The target is a chorismate mutase domain-containing protein from Methanomicrobia, and the sequence used here may be one domain of it. Its binding site is a largely helical surface, with charged and nonpolar side chains intermixed, bordered by a loop and the end of the chain.

Target sequence: MPHRVERLQEIRRKIDEIDDAIAELLIKRMKYARQARAEKMRMKMPVTDLQREKEVIERWRAHARRGNNEVSEDLLQRIAELVTEYTRREELRDAKKMEIEIETE

Starting design, a 94-residue minibinder: QKFIRKVFKIIREMYDKADGSEVLREFYVDVIFRIAAARKEKGGKITADEAMEIVKEVAEQLRKQYDGLDEDISKMIEEAIKRVEELAKKEKKQ

Structure prediction before any mutation:
């Protein structure tokens, strides 16, 4: 069954391409989150915005509903929750580093 | 610089006690970043009064953002502010 092996390998290559794109977009998203944080600091606005995070999560859930739930709302919600959680974790990590840098100047 | 270290310790200890409060995590994060930005703008130093004002501004901003705070969280923030005020008072007396 060589043609079935070739078919599986084709599908895996497409999945690999999608996984690469997802990872690149997540990295880019974190870059823009850092840029937004810098602007908020200049504007003396809160760095964390939990109401905005709820809006982002709902935006991800809405995509599942528009796609007739071929991918569940729960999956997209969990991914959105992870992404926003790790943005907050990065904010905290960076704040702790900044505290140390100021204390040791 | 010693004053700033003491302020950071107060805010960090309050956050640590809260064990998972997102409001107090935000208070800590915002205070640190706002003080860091103010120091950069002013060439590396800010006064005790400027640091105290930043702490108070962040607290007020949180109260507005959350349309009021839980009573326990509000008391913790007020206690932290009082401790920072006491430190600033000591700095002026030397």
């Amino acid at each position: 069954m060589p043609h079935r092996v070739e078919r599986l390998q084709e599908i895996r290559r497409k999945i690999d391409e999608i996984d690469d794109a997802i990872a690149e977009l997540l990295i880019k998203r974190m870059k823009y989150a850092r840029q937004a944080r810098a602007e908020k600091m200049r504007m003396k606005m809160p760095v964390t915005d939990l109401q905005r995070e709820k809006e982002v999560i709902e935006r991800w859930r809405a995509h599942a509903r528009r796609g007739n739930n071929e991918v569940s709302e729960d999956l997209l919600q969990r991914i959105a929750e992870l992404v926003t959680e790790y943005t907050r974790r990065e904010e905290l990590r960076d704040a702790k580093k900044m505290e140390i840098e100021i204390e040791t100047e | 610089q010693k004053f700033i270290r003491k302020v950071f310790k107060i805010i960090r200890e309050m956050y640590d006690k809260a064990d998972g409060s997102e409001v107090l995590r935000e208070f800590y994060v915002d205070v640190i970043f706002r003080i860091a930005a103010a120091r950069k703008e002013k060439g590396g130093k800010i006064t005790a009064d400027e640091a105290m004002e930043i702490v108070k501004e962040v607290a007020e901003q949180l109260r507005k953002q959350y349309d009021g705070l839980d009573e326990d969280i509000s008391k913790m923030i007020e206690e932290a502010i009082k401790r920072v005020e006491e430190l600033a008072k000591k700095e002026k007396k030397q």

All structures and outcomes here are computational predictions, with no experimental measurements behind them.

The binder's second helix supplies most of the interface, running beside the target's Leu92 to Ile102 and reaching the loop around Thr48. Its first helix faces the target's C-terminal stretch, and its third meets the loop. Each design makes one change to the binder and is compared with the baseline, the best design so far.

## Design 1: Phe8His

Phe8His, in the first helix, is predicted to be damaging. Phenylalanine lies against target Glu99, Ile102 and Glu103, whereas histidine no longer reaches Glu103. The smaller, more polar ring probably covers this patch less well.

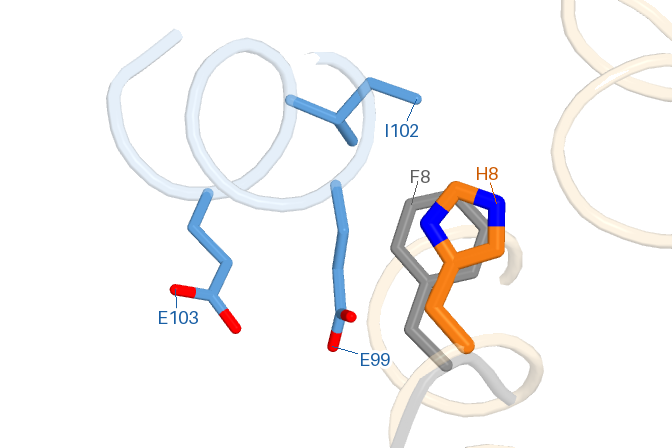
Phe8His beside target Glu99, Ile102 and Glu103, with the old side chain gray, the new one orange and target residues blue. Each close-up shows one of several predicted models, with close polar atoms joined by dashes; the text counts only contacts that most of the models share.

## Design 2: Ala36Glu

Ala36Glu, in the second helix, ranks worse. Both side chains touch target Met98, but glutamate brings a charge to this nonpolar neighbor without finding a partner, a likely cost. Binder Arg25 also loses its salt bridge to target Glu91.

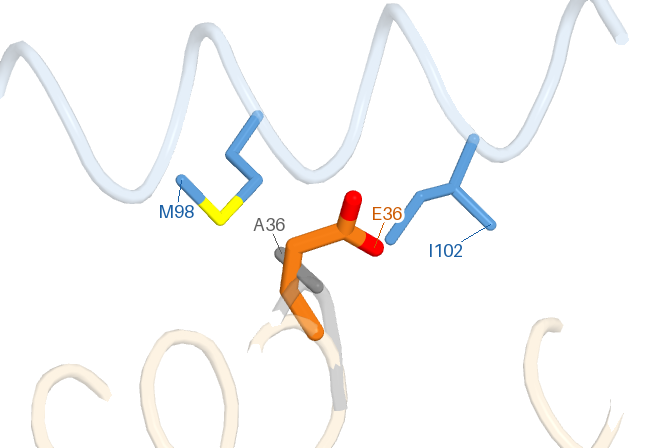
Ala36Glu with target Met98 and Ile102.

## Design 3: Arg25Lys

Arg25Lys is predicted to be tolerated, though it is not retained. This second-helix arginine hydrogen-bonds to target Thr48 and the Arg88 backbone and pairs with Glu91, while lysine makes no persistent contact. The network may be worth less than it appears, perhaps because it holds the arginine near the like charge of Arg88.

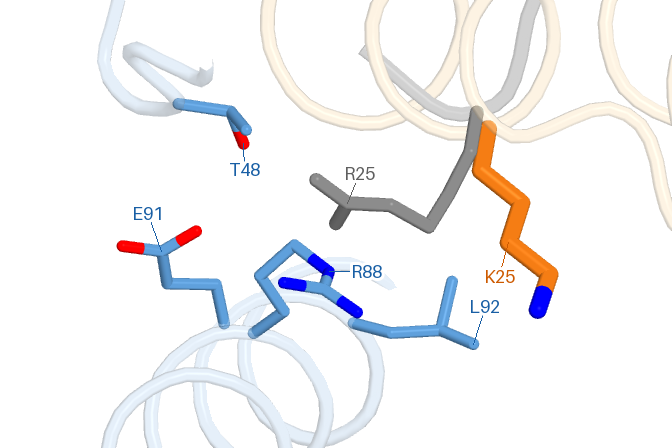
Arg25Lys with target Thr48, Arg88, Glu91 and Leu92.

## Design 4: Arg12Ile

With Arg12Ile, the design ranks worse. From the first helix, arginine forms salt bridges to target Glu99 and Glu103. Isoleucine still touches Glu99 but cannot complement either charge, which plausibly explains the loss.

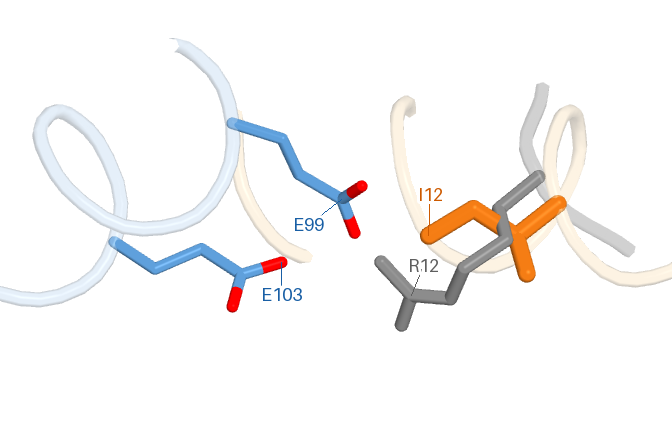
Arg12Ile with target Glu99 and Glu103.

## Design 5: Phe8Arg

Phe8Arg is predicted to be strongly damaging. The new arginine pairs with target Glu99 and Glu103 but gives up the ring's contact with Ile102, and binder Arg12 loses its own bridge to Glu103. The added charge seems to compete for partners already engaged while sacrificing nonpolar cover.

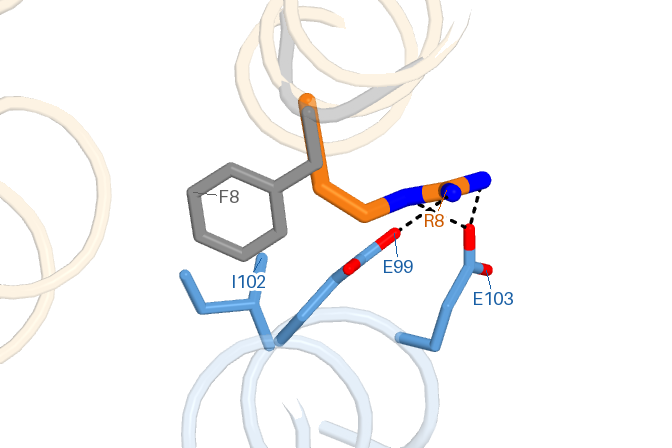
Phe8Arg with target Glu99, Ile102 and Glu103.

## Design 6: Tyr28His

In the second helix, Tyr28His ranks worse. Tyrosine rests against target Leu92 and Lys96 and hydrogen-bonds to Glu99. Histidine keeps only the hydrogen bond, which apparently is not enough on its own.

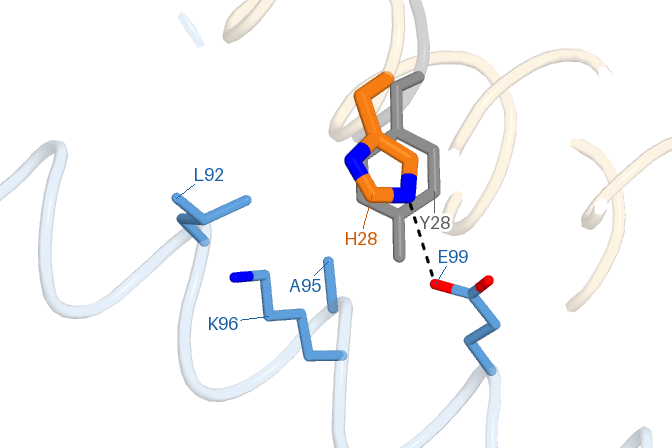
Tyr28His with target Leu92, Lys96 and Glu99.

## Design 7: Arg39Asn

The prediction for Arg39Asn is that it is damaging. Arginine, late in the second helix, lays its long chain against target Ile102 and forms a salt bridge with Glu105. Short, neutral asparagine does neither, so reach and charge may both matter.

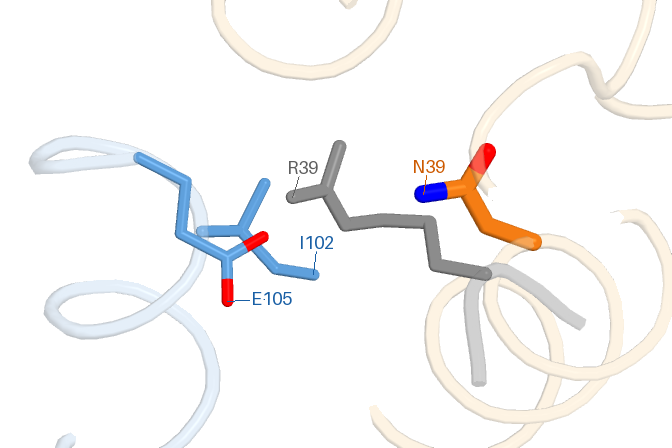
Arg39Asn with target Ile102 and Glu105.

## Design 8: Phe8Lys

Phe8Lys ranks far worse. The complex cannot be modelled reliably, so nothing can be said about what replaces the ring's contacts with target Glu99, Ile102 and Glu103. Together with histidine and arginine, lysine suggests that this position needs a hydrophobic side chain despite its acidic neighbors.

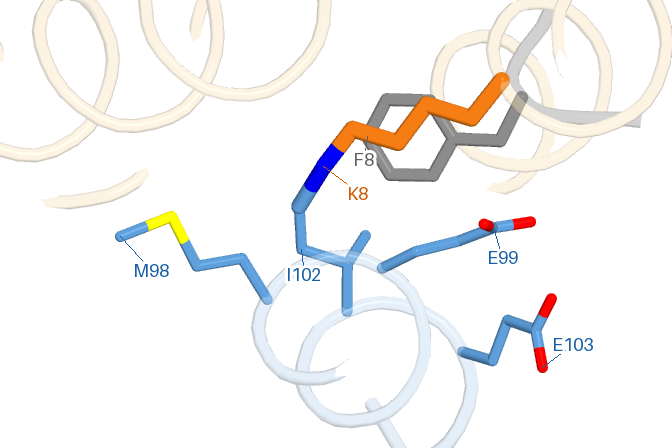
Phe8Lys with target Met98, Glu99, Ile102 and Glu103.

## Design 9: Phe33Lys

Phe33Lys is predicted to be severely damaging. This second-helix ring sits among target Arg37, Met41, Asp94 and Ala95. Lysine keeps most of these neighbors and also touches Val47 and Met98, but it places a positive charge near Arg37 in a partly nonpolar pocket. Repulsion and the cost of shielding a charge from water are likely causes.

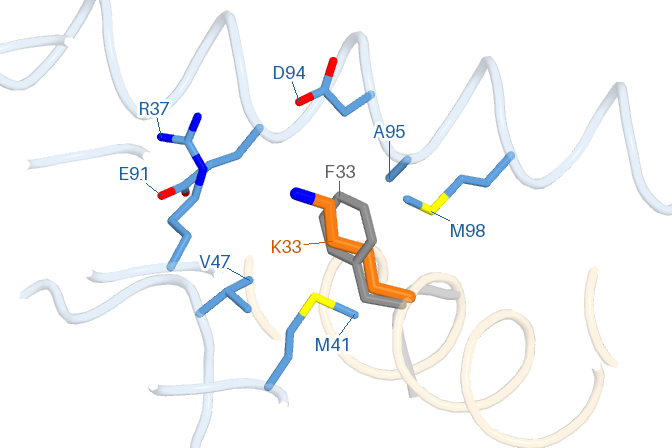
Phe33Lys with target Arg37, Met41, Val47, Asp94, Ala95 and Met98.

## Design 10: Glu22Arg

Glu22Arg, at the start of the second helix, ranks better and becomes the baseline. Glutamate pairs with target Arg88, whereas arginine forms a salt bridge with Glu53 and lies against Arg88 despite their like charges. Binder Asp30 gains hydrogen bonds to target Thr48, while binder Arg25 lets go of Thr48 and Glu91. The benefit may come from the new ion pair, the closer hold on the loop, or both.

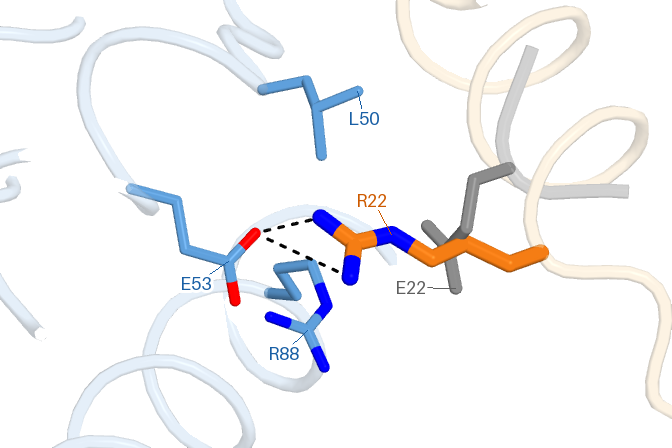
Glu22Arg with target Leu50, Glu53 and Arg88.

## Design 11: Tyr28Gln

Against the new baseline, Tyr28Gln ranks worse. Glutamine only grazes target Leu92, Lys96 and Glu99, losing tyrosine's close fit and its hydrogen bond to Glu99. Binder Tyr15 also parts from target Leu92. As with histidine, nothing seems to compensate for the lost coverage.

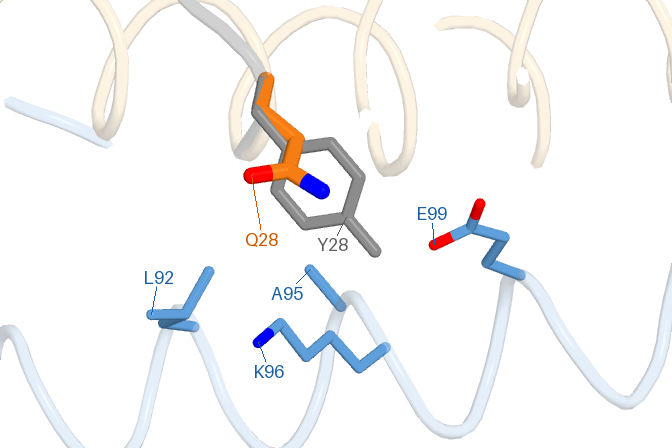
Tyr28Gln with target Leu92, Lys96 and Glu99.

## Design 12: Phe33Lys

Phe33Lys, now combined with Arg22, again ranks far worse. Lysine loses the ring's contact with target Met41 and once more brings its charge near Arg37. The repetition suggests a mismatch with the pocket itself.

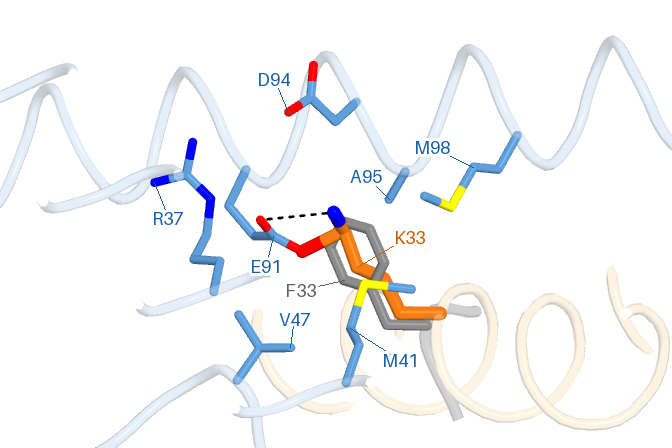
Phe33Lys with target Arg37, Met41, Val47, Glu91, Asp94, Ala95 and Met98.

## Design 13: Phe33Tyr

Phe33Tyr is predicted to be advantageous and joins Arg22 in the baseline. Tyrosine preserves the ring's contacts with target Arg37, Met41, Val47, Ala95 and Met98, drops the one with Asp94, and adds a hydrogen bond to Arg37. Its hydroxyl probably suits the pocket's polar edge while the ring covers the nonpolar part.

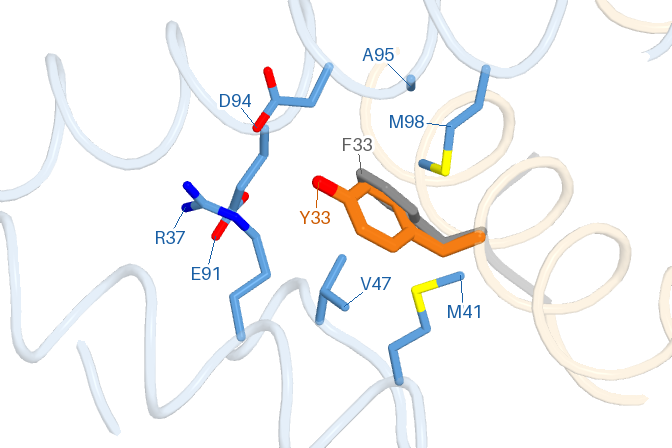
Phe33Tyr with target Arg37, Met41, Val47, Asp94, Ala95 and Met98.

## Design 14: Glu41Ser

Glu41Ser leaves the ranking about level, and the baseline stands. A salt bridge from the end of the second helix to target Lys44 becomes a hydrogen bond. A neutral polar partner appears to serve this lysine about as well as a charged one.

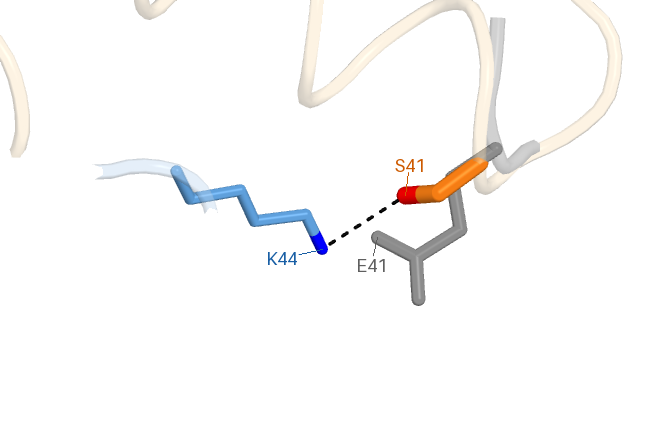
Glu41Ser with target Lys44.

## Design 15: Asp30Asn

Asp30Asn is predicted to be tolerated but is not carried forward. Like aspartate, asparagine fits against target Pro46 and Thr48 and hydrogen-bonds to Thr48 and the backbone at Val47 and Thr48. Shape and hydrogen bonding seem to matter more than charge where the second helix meets this loop.

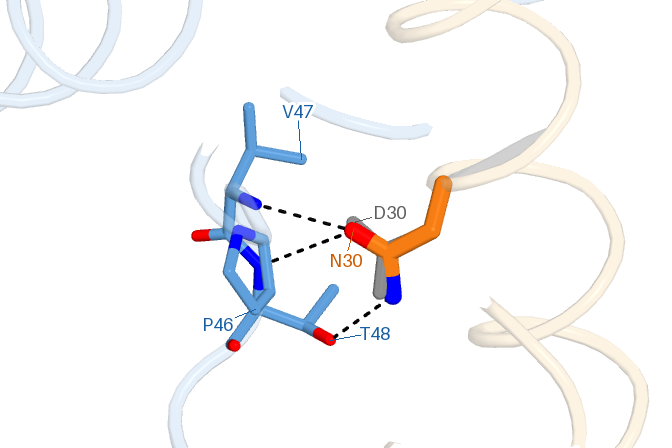
Asp30Asn with target Pro46, Val47 and Thr48.

## Design 16: Ile32Asn

Ile32Asn ranks worse. Isoleucine, midway along the second helix, spans target Ala95, Met98 and Glu99, but asparagine reaches only Ala95. A polar amide is probably a poor substitute for hydrocarbon at the center of the interface.

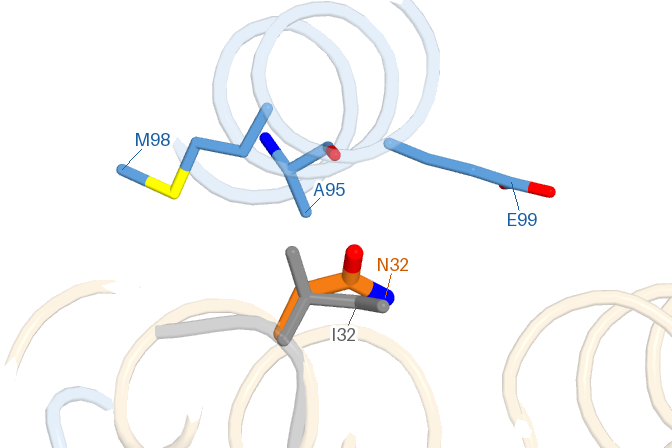
Ile32Asn with target Ala95, Met98 and Glu99.

## Design 17: Tyr28Lys

Tyr28Lys is predicted to be tolerated, and tyrosine stays in the baseline. Lysine abandons the ring's contacts with target Leu92 and Lys96 but forms a salt bridge with Glu99. That ion pair, which neither histidine nor glutamine makes, may offset the lost surface.

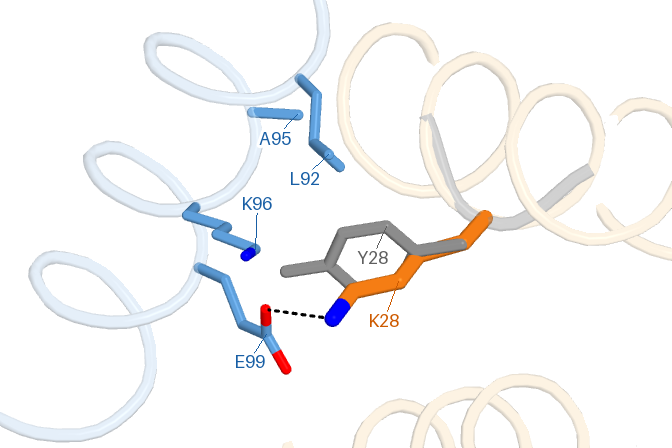
Tyr28Lys with target Leu92, Lys96 and Glu99.

## Design 18: Glu26Asp

Glu26Asp ranks better and is retained. Both second-helix side chains touch target Thr48, so the direct contact does not explain the gain. Binder Gln65, in the third helix, moves its backbone hydrogen bond from target Thr48 to Asp49 and settles against that residue, hinting at an indirect adjustment along the loop.

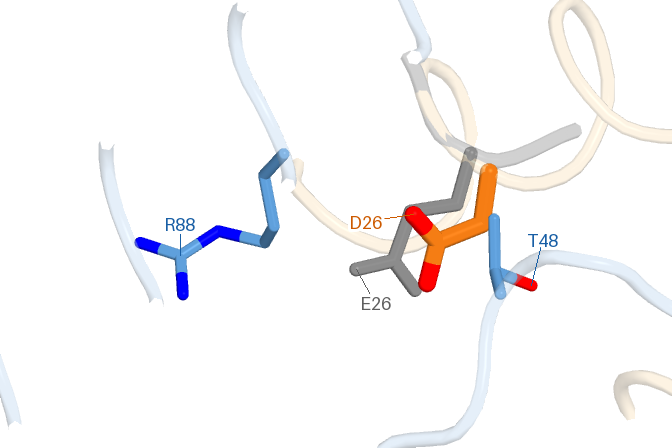
Glu26Asp with target Thr48 and Arg88.

## What the target wants

The best design combines Glu22Arg, Phe33Tyr and Glu26Asp. It ranks far better than the start, and its interface is predicted with confidence.

Final sequence: QKFIRKVFKIIREMYDKADGSRVLRDFYVDVIYRIAAARKEKGGKITADEAMEIVKEVAEQLRKQYDGLDEDISKMIEEAIKRVEELAKKEKKQ

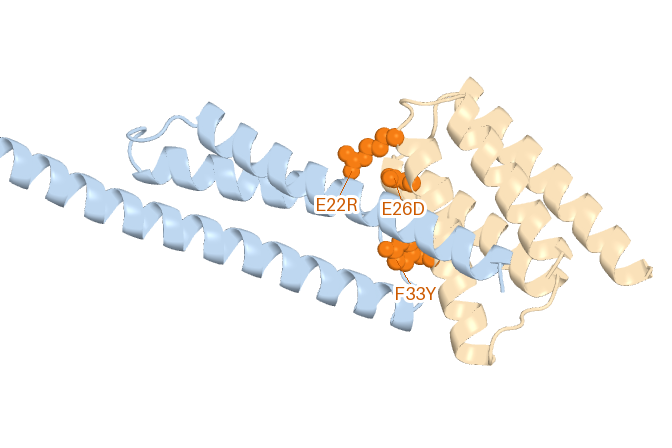
The final complex, with the target pale blue, the binder pale orange and side chains that differ from the start as orange spheres.

The predictions favor a hydrophobic core built from binder Phe8 against target Ile102, binder Ile32 against target Ala95 and Met98, and an aromatic ring at position 33 between target Met41 and Met98. Tyrosine is preferred there, although its hydrogen bond to target Arg37 is not seen in the final model. Position 28 does best with either tyrosine's broad contact or lysine's salt bridge to target Glu99.

Around this core, the predictions favor arginines that reach acidic partners: binder Arg12 to target Glu99 and Glu103, binder Arg39 to target Glu105, and binder Arg22 to target Glu53. Beside the target's Thr48 loop they favor short polar side chains, with aspartate at binder position 26 and aspartate or asparagine at 30. Binder positions 25 and 41 accept the substitutes tried.

The changes to avoid, on these predictions, are positive charge at binder positions 8 and 33, histidine at 8, histidine or glutamine at 28, a polar amide at 32, glutamate at 36, and the loss of arginine at 12 or 39.